The target is an acyl carrier protein from Lentzea.

Target sequence: MSEVFVEVADLVGQVTDLPAEEIAADARFDSLANWTSYDALRLLTGIEQKFAVRLDLQEYFAIKDVGGLVAAVASAQEKSG

Starting nanobody, numbered sequentially along the chain: QVQLQESGGGLVQPGGSLRLSCAASGDTSRIDYMGWYRQAPGHQRELVAVKDRGGSTFYTESVKGRFTISRDNARKMVYLQMNSLKPEDTAVYYCNALRVYTVVGRLIVDDYWGQGTQVTVSS

Here is the predicted structure of the unmutated complex.
Amino acid sequence: MSEVFVEVADLVGQVTDLPAEEIAADARFDSLANWTSYDALRLLTGIEQKFAVRLDLQEYFAIKDVGGLVAAVASAQEKSG
Amino acid sequence: QVQLQESGGGLVQPGGSLRLSCAASGDTSRIDYMGWYRQAPGHQRELVAVKDRGGSTFYTESVKGRFTISRDNARKMVYLQMNSLKPEDTAVYYCNALRVYTVVGRLIVDDYWGQGTQVTVSS
């Protein structure tokens, strides 16, 4: 797994109180326990701070699973944050 | 600290408009996100609209094209213009602000909430 995936899974785990090792790349956010739009925003803020990137809000909220978020982070890093 | 106070809620007919206001006080210069959430009885609080420091916005699908979030930094105000209101928009609306930072590798989110303003869309 990529370093980006490992760090994204860690942040997802922090927001959801799930063990990071249980977060699969194909895990859908809307299938996680107690997932809310507030948790989605908390995750976004963590992503932006940890990776020093800025994600487009409309694109971010359209992302359905962890792998999609990893791809969006990698894309944002190519733009040099 | 940041304090938030909502106003502008009320009773309106379907198809009507309301403008919610949120007055912020305190150290608002370090707020990363400001937005609006709503909660109807029996439902979880949901994000309606959010605006980041750089001006990017998000609207939940059910309000796109009808609601507009805006921010007046000089007056420390954030607004939600709500047009073409539907009965499904009935809820308590909350203003929210987030400040995010890291301490010893942990994400810390300081969040601030207003007390809420009721919006009722009914004949």
């Amino acid at each position: 797994m990529s370093e980006v995936f490992v760090e994204v899974a860690d942040l997802v785990g922090q927001v959801t109180d799930l063990p990071a090792e249980e977060i699969a790349a194909d895990a859908r956010f809307d299938s996680l326990a107690n997932w809310t739009s507030y948790d989605a925003l908390r995750l976004l803020t963590g992503i932006e701070q940890k990776f020093a990137v800025r994600l487009d809000l409309q694109e971010y909220f359209a992302i359905k699973d962890v792998g999609g978020l990893v791809a969006a982070v990698a894309s944002a890093q190519e733009k040099s944050g | 600290q940041v304090q938030l106070q909502e106003s502008g809620g009320g009773l309106v007919q379907p198809g009507g408009s309301l403008r919610l206001s949120c007055a912020a006080s305190g150290d608002t210069s370090r707020i990363d996100y400001m937005g609006w959430y709503r909660q109807a009885p029996g439902h979880q609080r949901e994000l309606v609209a959010v605006k980041d420091r750089g001006g990017s916005t998000f609207y939940t699908e059910s309000v796109k094209g009808r609601f507009t979030i805006s921010r007046d930094n000089a007056r420390k105000m954030v607004y939600l213009q709500m047009n073409s209101l539907k009965p499904e928009d009935t809820a308590v609306y909350y203003c929210n602000a987030l400040r995010v930072y890291t301490v010893v590798g942990r994400l810390i989110v300081d969040d601030y909430w207003g007390q809420g303003t009721q919006v009722t869309v009914s004949s």

All structures and effects here are computed predictions, and none has been confirmed by experiment.

Q: What happens when the binder has asparagine in place of Ser56 and tryptophan in place of Phe58?

A: The predicted effect is positive, and this mutant becomes the working design. Phenylalanine rests against the target's Phe61, while the larger tryptophan also reaches Leu57 and Gln58. That broader coverage may outweigh the hydrogen bond that position 56 loses to the target's Leu57 backbone.

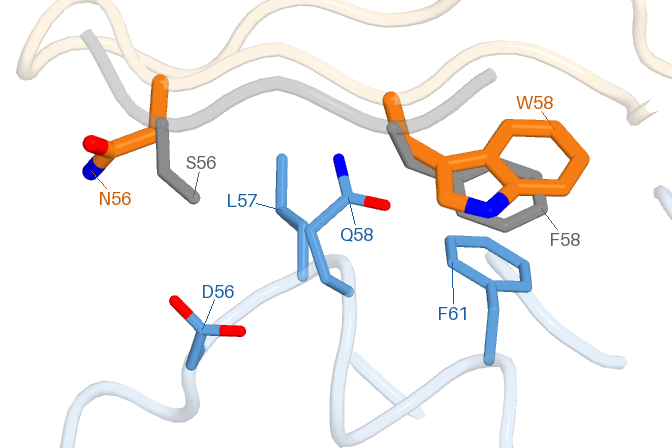
Binder Asn56 and Trp58 near target Asp56, Leu57, Gln58 and Phe61, with old side chains gray, new ones orange and target residues blue. These views use one predicted model apiece and draw its polar contacts as dashes; some don't hold up in repeat predictions, and the text doesn't count them.

Q: What about isoleucine in place of Leu107, in the CDR3 loop?

A: This mutant is predicted to bind better and is kept. The side chain stays against the target's Leu11 and Gln49 and trades Gly46 for Lys50, which does not clearly explain the gain.

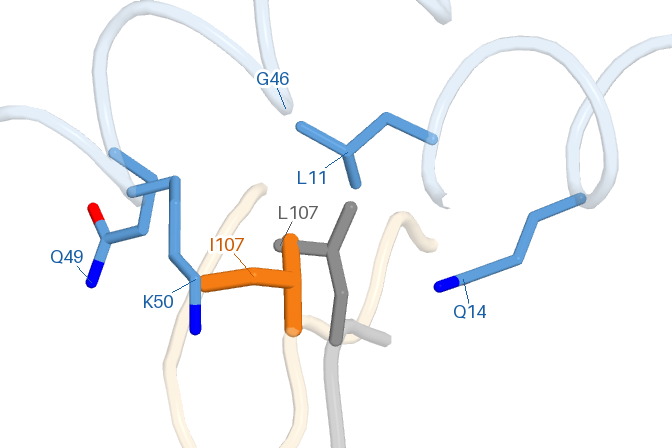
Binder Ile107 near target Leu11, Gly46, Gln49 and Lys50.

Q: How do serine in place of Asn56 and serine in place of Val109 fare?

A: Predicted affinity is higher, so both stay. Valine simply leans on the target's Arg42, whereas the Ser109 hydroxyl adds hydrogen bonds to Arg42 and Tyr38, plausibly suiting this polar spot. The restored Ser56 only grazes the target.

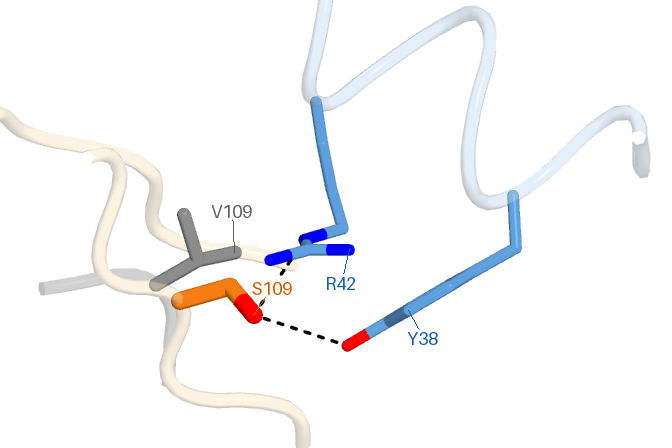
Binder Ser109 near target Tyr38 and Arg42, with the old binder overlaid on the new pose.

Q: What follows from methionine in place of Asp52 and proline in place of Thr57?

A: The pair is expected to hurt and is dropped. Methionine makes fuller contact with the target's Leu57, but position 57 loses its backbone hydrogen bond to the target's Gln58. Proline, which is rigid and lacks an amide hydrogen, may be responsible.

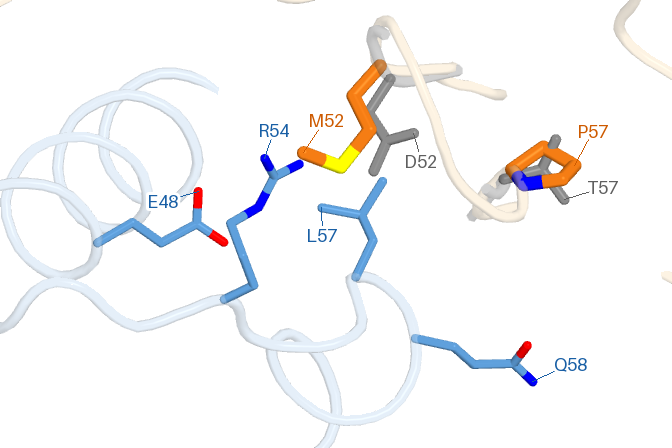
Binder Met52 and Pro57 near target Leu57 and Gln58.

Q: And glutamine in place of Val100, with isoleucine in place of Asp111?

A: Predicted affinity is far lower, and the working design stands. Position 100 keeps the target's Thr45 but loses Arg42, and binder Tyr33 loses its hydrogen bond to Thr45. Ile111 still meets the target's Tyr38, though removing a negative charge near Arg42 could be costly.

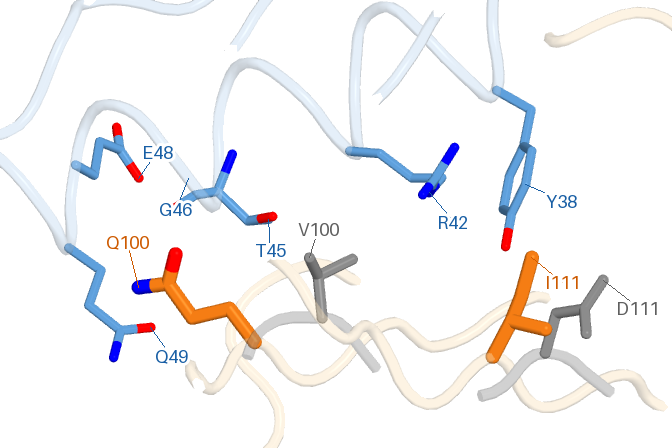
Binder Gln100 and Ile111 near target Tyr38, Arg42 and Thr45.

Q: What do glutamate in place of Ser109 and tryptophan in place of Asp111 do?

A: Their predicted effect is negative, so neither is kept. Glutamate forms a salt bridge with the target's Arg42, and tryptophan spreads from Tyr38 to Leu41 and Arg42. These gains may not repay the loss of serine's hydrogen bonds and of binder Gly105's bond to target Gln14.

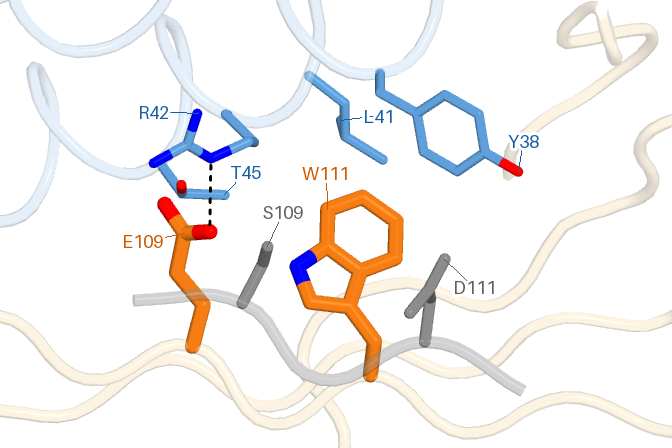
Binder Glu109 and Trp111 near target Tyr38, Leu41 and Arg42.

Q: How does threonine in place of Ile107 compare?

A: It is predicted to bind worse and is set aside. Isoleucine lies against the target's Leu11, Arg42 and Gly46, with a backbone hydrogen bond to Gln14. Threonine loses these contacts, suggesting that the patch needs more nonpolar bulk.

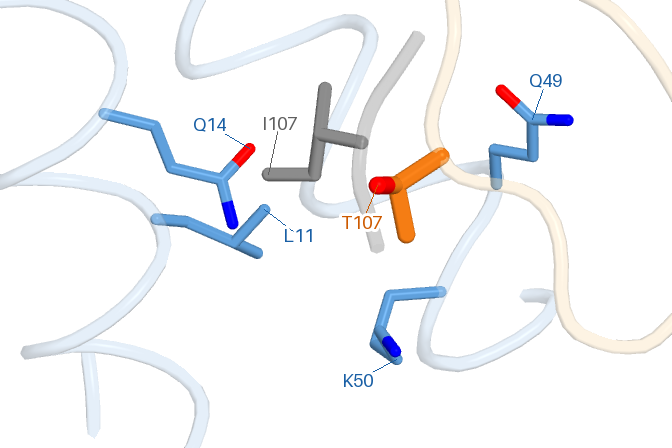
Binder Thr107 near target Leu11, Gln14, Gln49 and Lys50, with the old binder overlaid on the new pose.

Q: What about going back to leucine in place of Ile107?

A: Predicted affinity is essentially unchanged, and isoleucine stays. Leucine loses the target's Arg42 but keeps Leu11, Gly46 and the bond to Gln14. Isoleucine's earlier advantage may therefore depend on the surrounding sequence.

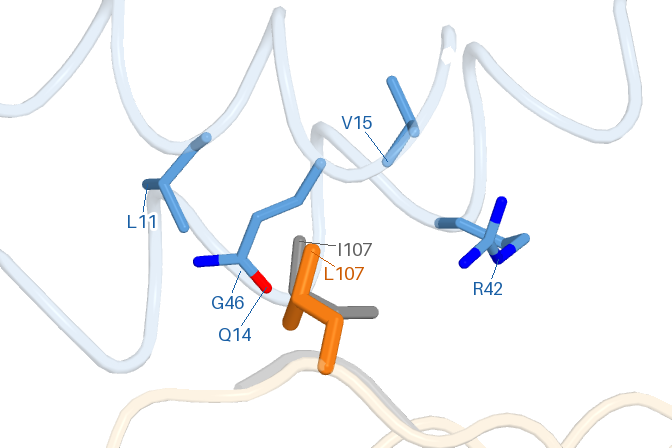
Binder Leu107 near target Leu11, Gln14, Arg42 and Gly46.

Q: What comes of aspartate in place of Ser56 and alanine in place of Gly105?

A: The predicted effect is about neutral, and neither is adopted. Aspartate gains a hydrogen bond to the target's Leu57 backbone, perhaps offset by repulsion from the target's Asp56. Alanine preserves glycine's backbone bond to target Gln14.

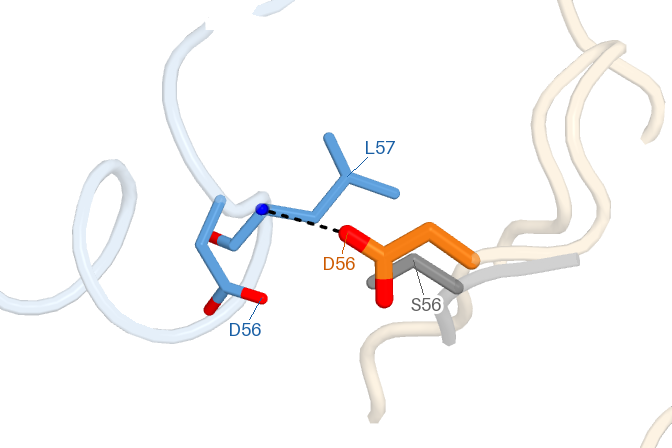
Binder Asp56 near target Asp56 and Leu57.

Q: What if CDR3 has isoleucine in place of Leu98, leucine in place of Thr102 and glutamate in place of Asp111?

A: Together they are expected to help, and all are carried forward. Position 102 swaps a side-chain hydrogen bond to the target's Gln49 for packing along Gln49 and Lys50, whose carbon stems can suit leucine. Positions 98 and 111 keep their partners, and no single mutation can be credited.

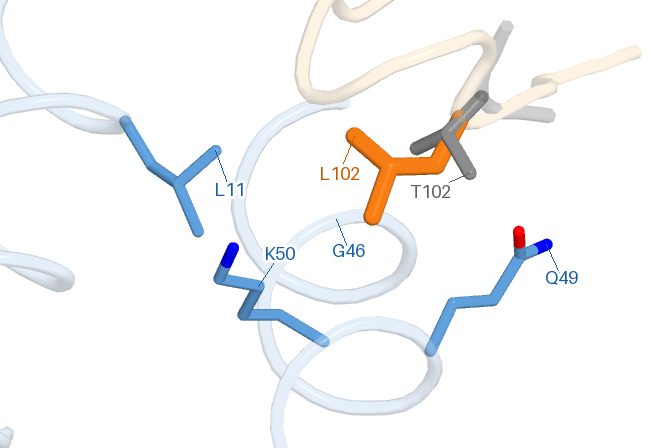
Binder Leu102 near target Gln49 and Lys50.

Q: How do aspartate in place of Ile98 and isoleucine in place of Val100 fare?

A: This mutant is predicted to bind worse and is discarded. Ile100 retains valine's contacts, but position 98 loses the target's Leu41. A charged group is probably a poor partner for that hydrophobic side chain.

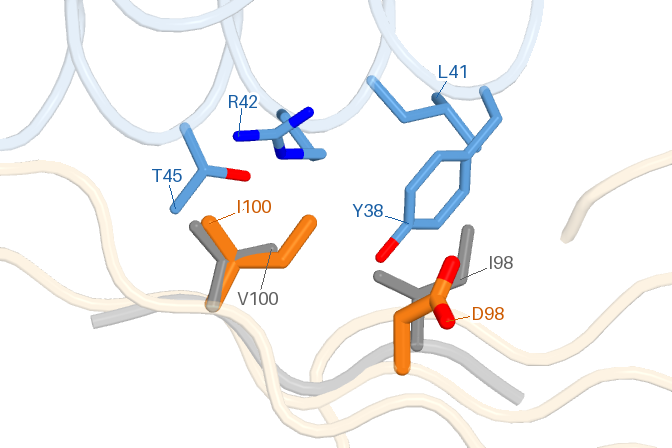
Binder Asp98 and Ile100 near target Tyr38, Leu41, Arg42 and Thr45.

Q: What about threonine in place of Tyr33, phenylalanine in place of Val50 and glutamate in place of Asp52?

A: Predicted affinity is lower, so none stays. Phenylalanine gains contact across the target's Leu41, Leu44, Leu57 and Phe61. However, tyrosine's hydrogen bonds to target Thr45 and the Leu41 backbone vanish, and Glu52 approaches the like-charged target Glu48. Either could outweigh the added packing.

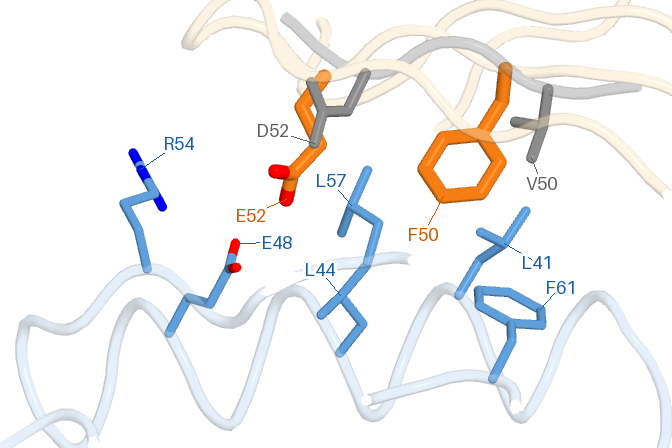
Binder Phe50 and Glu52 near target Leu41, Leu44, Glu48, Leu57 and Phe61.

Q: What happens with glycine in place of Arg106 and tyrosine in place of Ile107?

A: The predicted effect is strongly negative, and both are dropped. The binder shifts, with position 107 leaving the target's Leu11, Gln14, Arg42 and Gly46 for Glu48, Gln49 and Ala52. The ring may be too large for the original site, or glycine may loosen the loop.

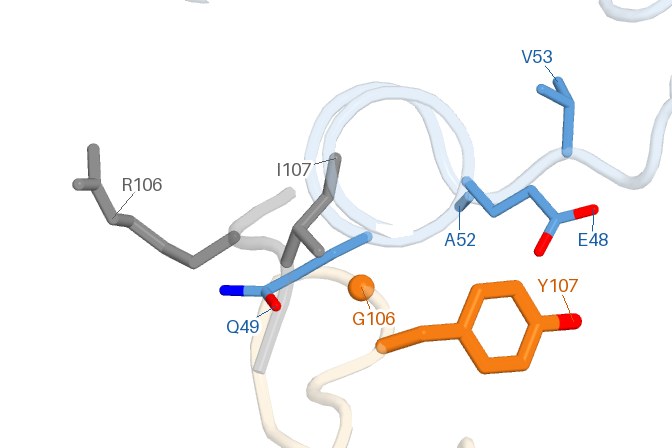
Binder Gly106 and Tyr107 near target Glu48, Gln49 and Ala52, with the old binder overlaid on the new pose.

Q: And phenylalanine in place of Tyr101, with alanine in place of Asp110?

A: This mutant is predicted to bind better and becomes the working design. Before and after, position 101 only brushes the target's Gln49 and position 110 its Tyr38, so the contacts leave the gain unexplained.

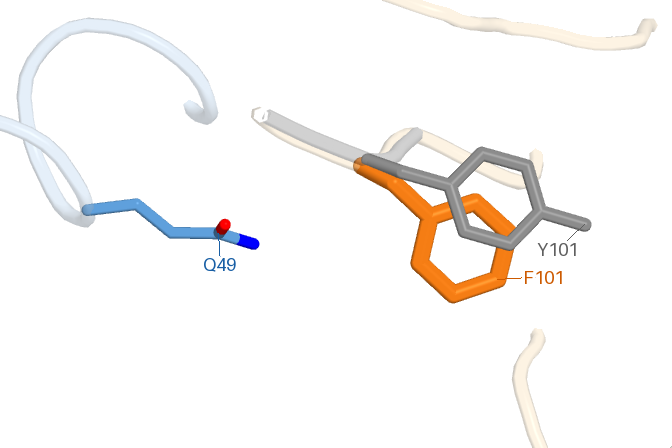
Binder Phe101 near target Gln49.

Q: What do glutamate in place of Tyr33 and glycine in place of Ser109 do?

A: They are expected to hurt greatly and are not kept. Glutamate still bonds to the target's Thr45 but loses Leu44 and the bond to the Leu41 backbone. Glycine gives up serine's hold on target Tyr38 and Arg42, so both mutations may contribute.

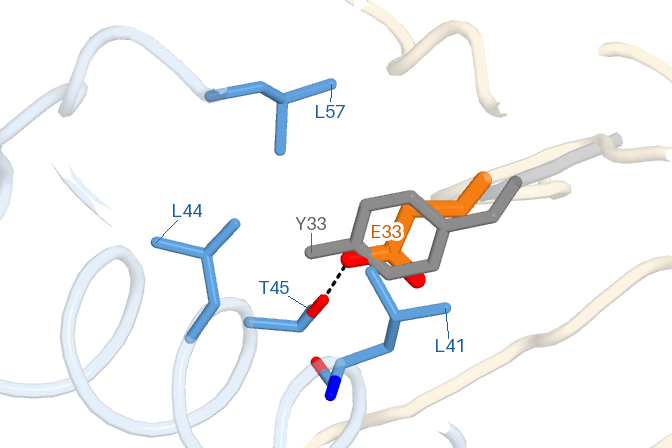
Binder Glu33 near target Leu41, Leu44 and Thr45.

Q: How do phenylalanine in place of Leu102 and alanine in place of Ile107 compare?

A: Predicted affinity is much lower, leaving the working design as it is. The binder repositions: residue 102 moves from the target's Gln49 and Lys50 to Ala52, and residue 107 abandons Leu11, Gln14 and Gly46. Medium-sized aliphatic side chains may be what seats this loop.

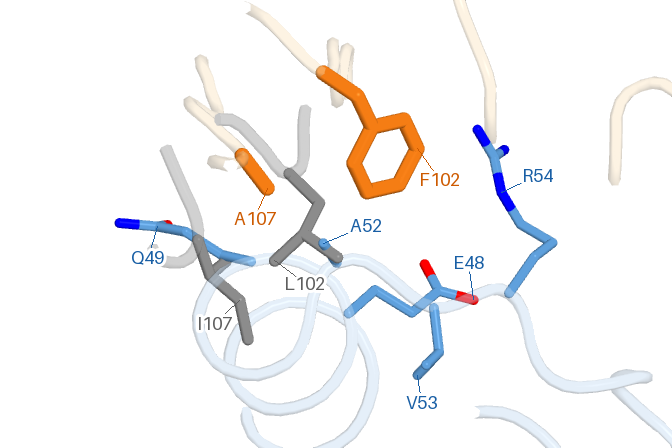
Binder Phe102 and Ala107 near target Gln49 and Ala52, with the old binder overlaid on the new pose.

Q: What about isoleucine in place of Val100 and serine in place of Gly105?

A: The predicted effect is negative, and neither is retained. Both positions keep their contacts, and serine adds a hydrogen bond to the target's Lys50. The cost may be indirect, since binder Tyr33 loses target Leu44 and its bond to the Leu41 backbone.

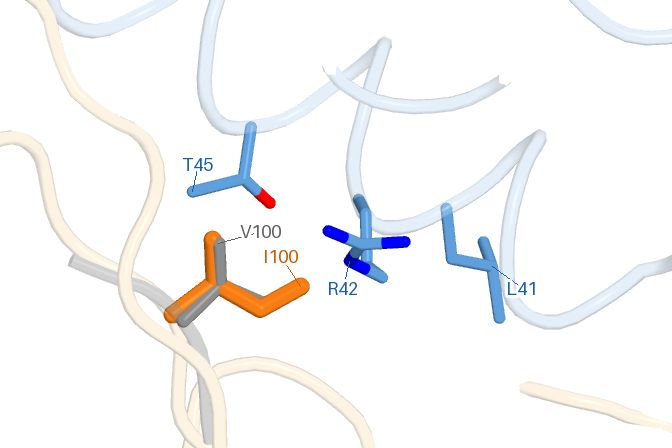
Binder Ile100 near target Leu41, Arg42 and Thr45.

Q: What comes of glutamate in place of Asp32 and isoleucine in place of Asp52?

A: Predicted affinity is higher, and both join the working design. This is despite Glu32 nearing the target's Glu48 and position 52 losing a salt bridge to the target's Arg54. Isoleucine may better suit target Leu57, which binder Trp58 now also contacts, while binder Ser109 regains its bond to target Arg42.

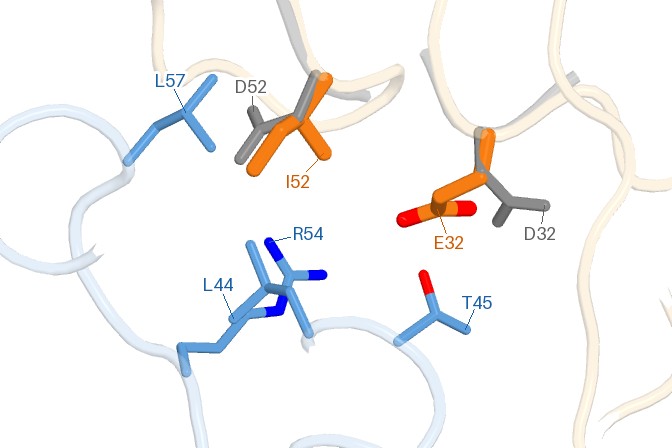
Binder Glu32 and Ile52 near target Thr45, Arg54 and Leu57.

Q: What happens with isoleucine in place of Tyr33, leucine in place of Ser56 and glutamine in place of Leu102?

A: The mutant is predicted to bind far worse and is discarded. It cannot be placed reliably on the target, so its contacts are unknown. Removing the hydroxyls that bond to the target's Thr45 and Asp56 is one possible cause.

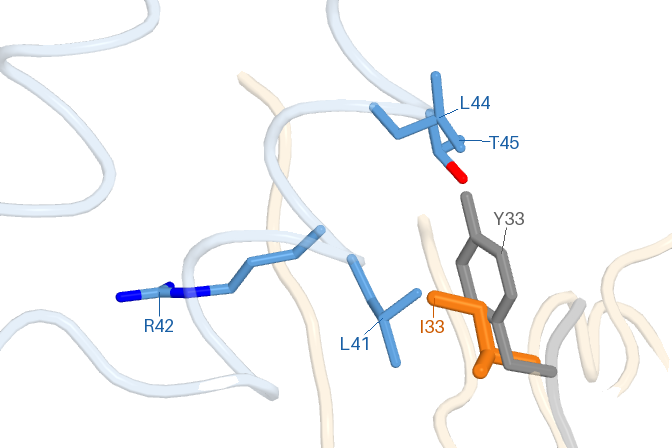
Binder Ile33 near target Leu41, Leu44 and Thr45, with the mutant overlaid on the earlier design's pose.

Q: Which design is best overall?

A: The working design, predicted to bind far better than the start, with a confidently modelled interface. Its new residues are Glu32, Ile52, Trp58, Ile98, Phe101, Leu102, Ile107, Ser109, Ala110 and Glu111.

Final sequence: QVQLQESGGGLVQPGGSLRLSCAASGDTSRIEYMGWYRQAPGHQRELVAVKIRGGSTWYTESVKGRFTISRDNARKMVYLQMNSLKPEDTAVYYCNAIRVFLVVGRIISAEYWGQGTQVTVSS

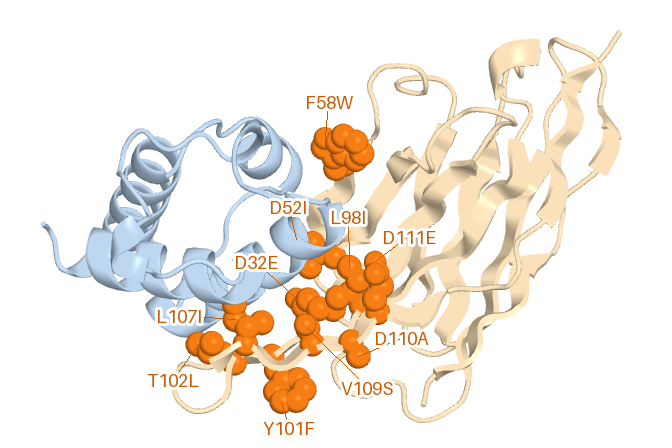
The final complex, with the target pale blue, the binder pale orange and side chains that differ from the start as orange spheres.

Q: What does this target want from a binder?

A: The predictions favor tyrosine at binder position 33, offering a ring for the target's Leu41 and Leu44 and a hydrogen bond for Thr45. Around the target's Leu57 and Phe61, they favor the binder's hydrophobic Ile52 and Trp58, alongside a small hydrogen-bonding residue at 56. In CDR3, they favor aliphatic side chains: isoleucine at 98 for target Leu41, valine at 100 for Arg42 and Thr45, leucine at 102 for Gln49 and Lys50, and isoleucine or leucine at 107 for Leu11. Serine at 109 and an acidic residue at 111 suit the area around target Tyr38.

The predictions disfavor replacing binder Tyr33, enlarging Val100, and placing proline at 57, aspartate at 98, or small, polar or aromatic residues at 107. Most of these preferences are inferred from combined mutations, and they suggest that a new contact seldom pays if it disturbs these central ones.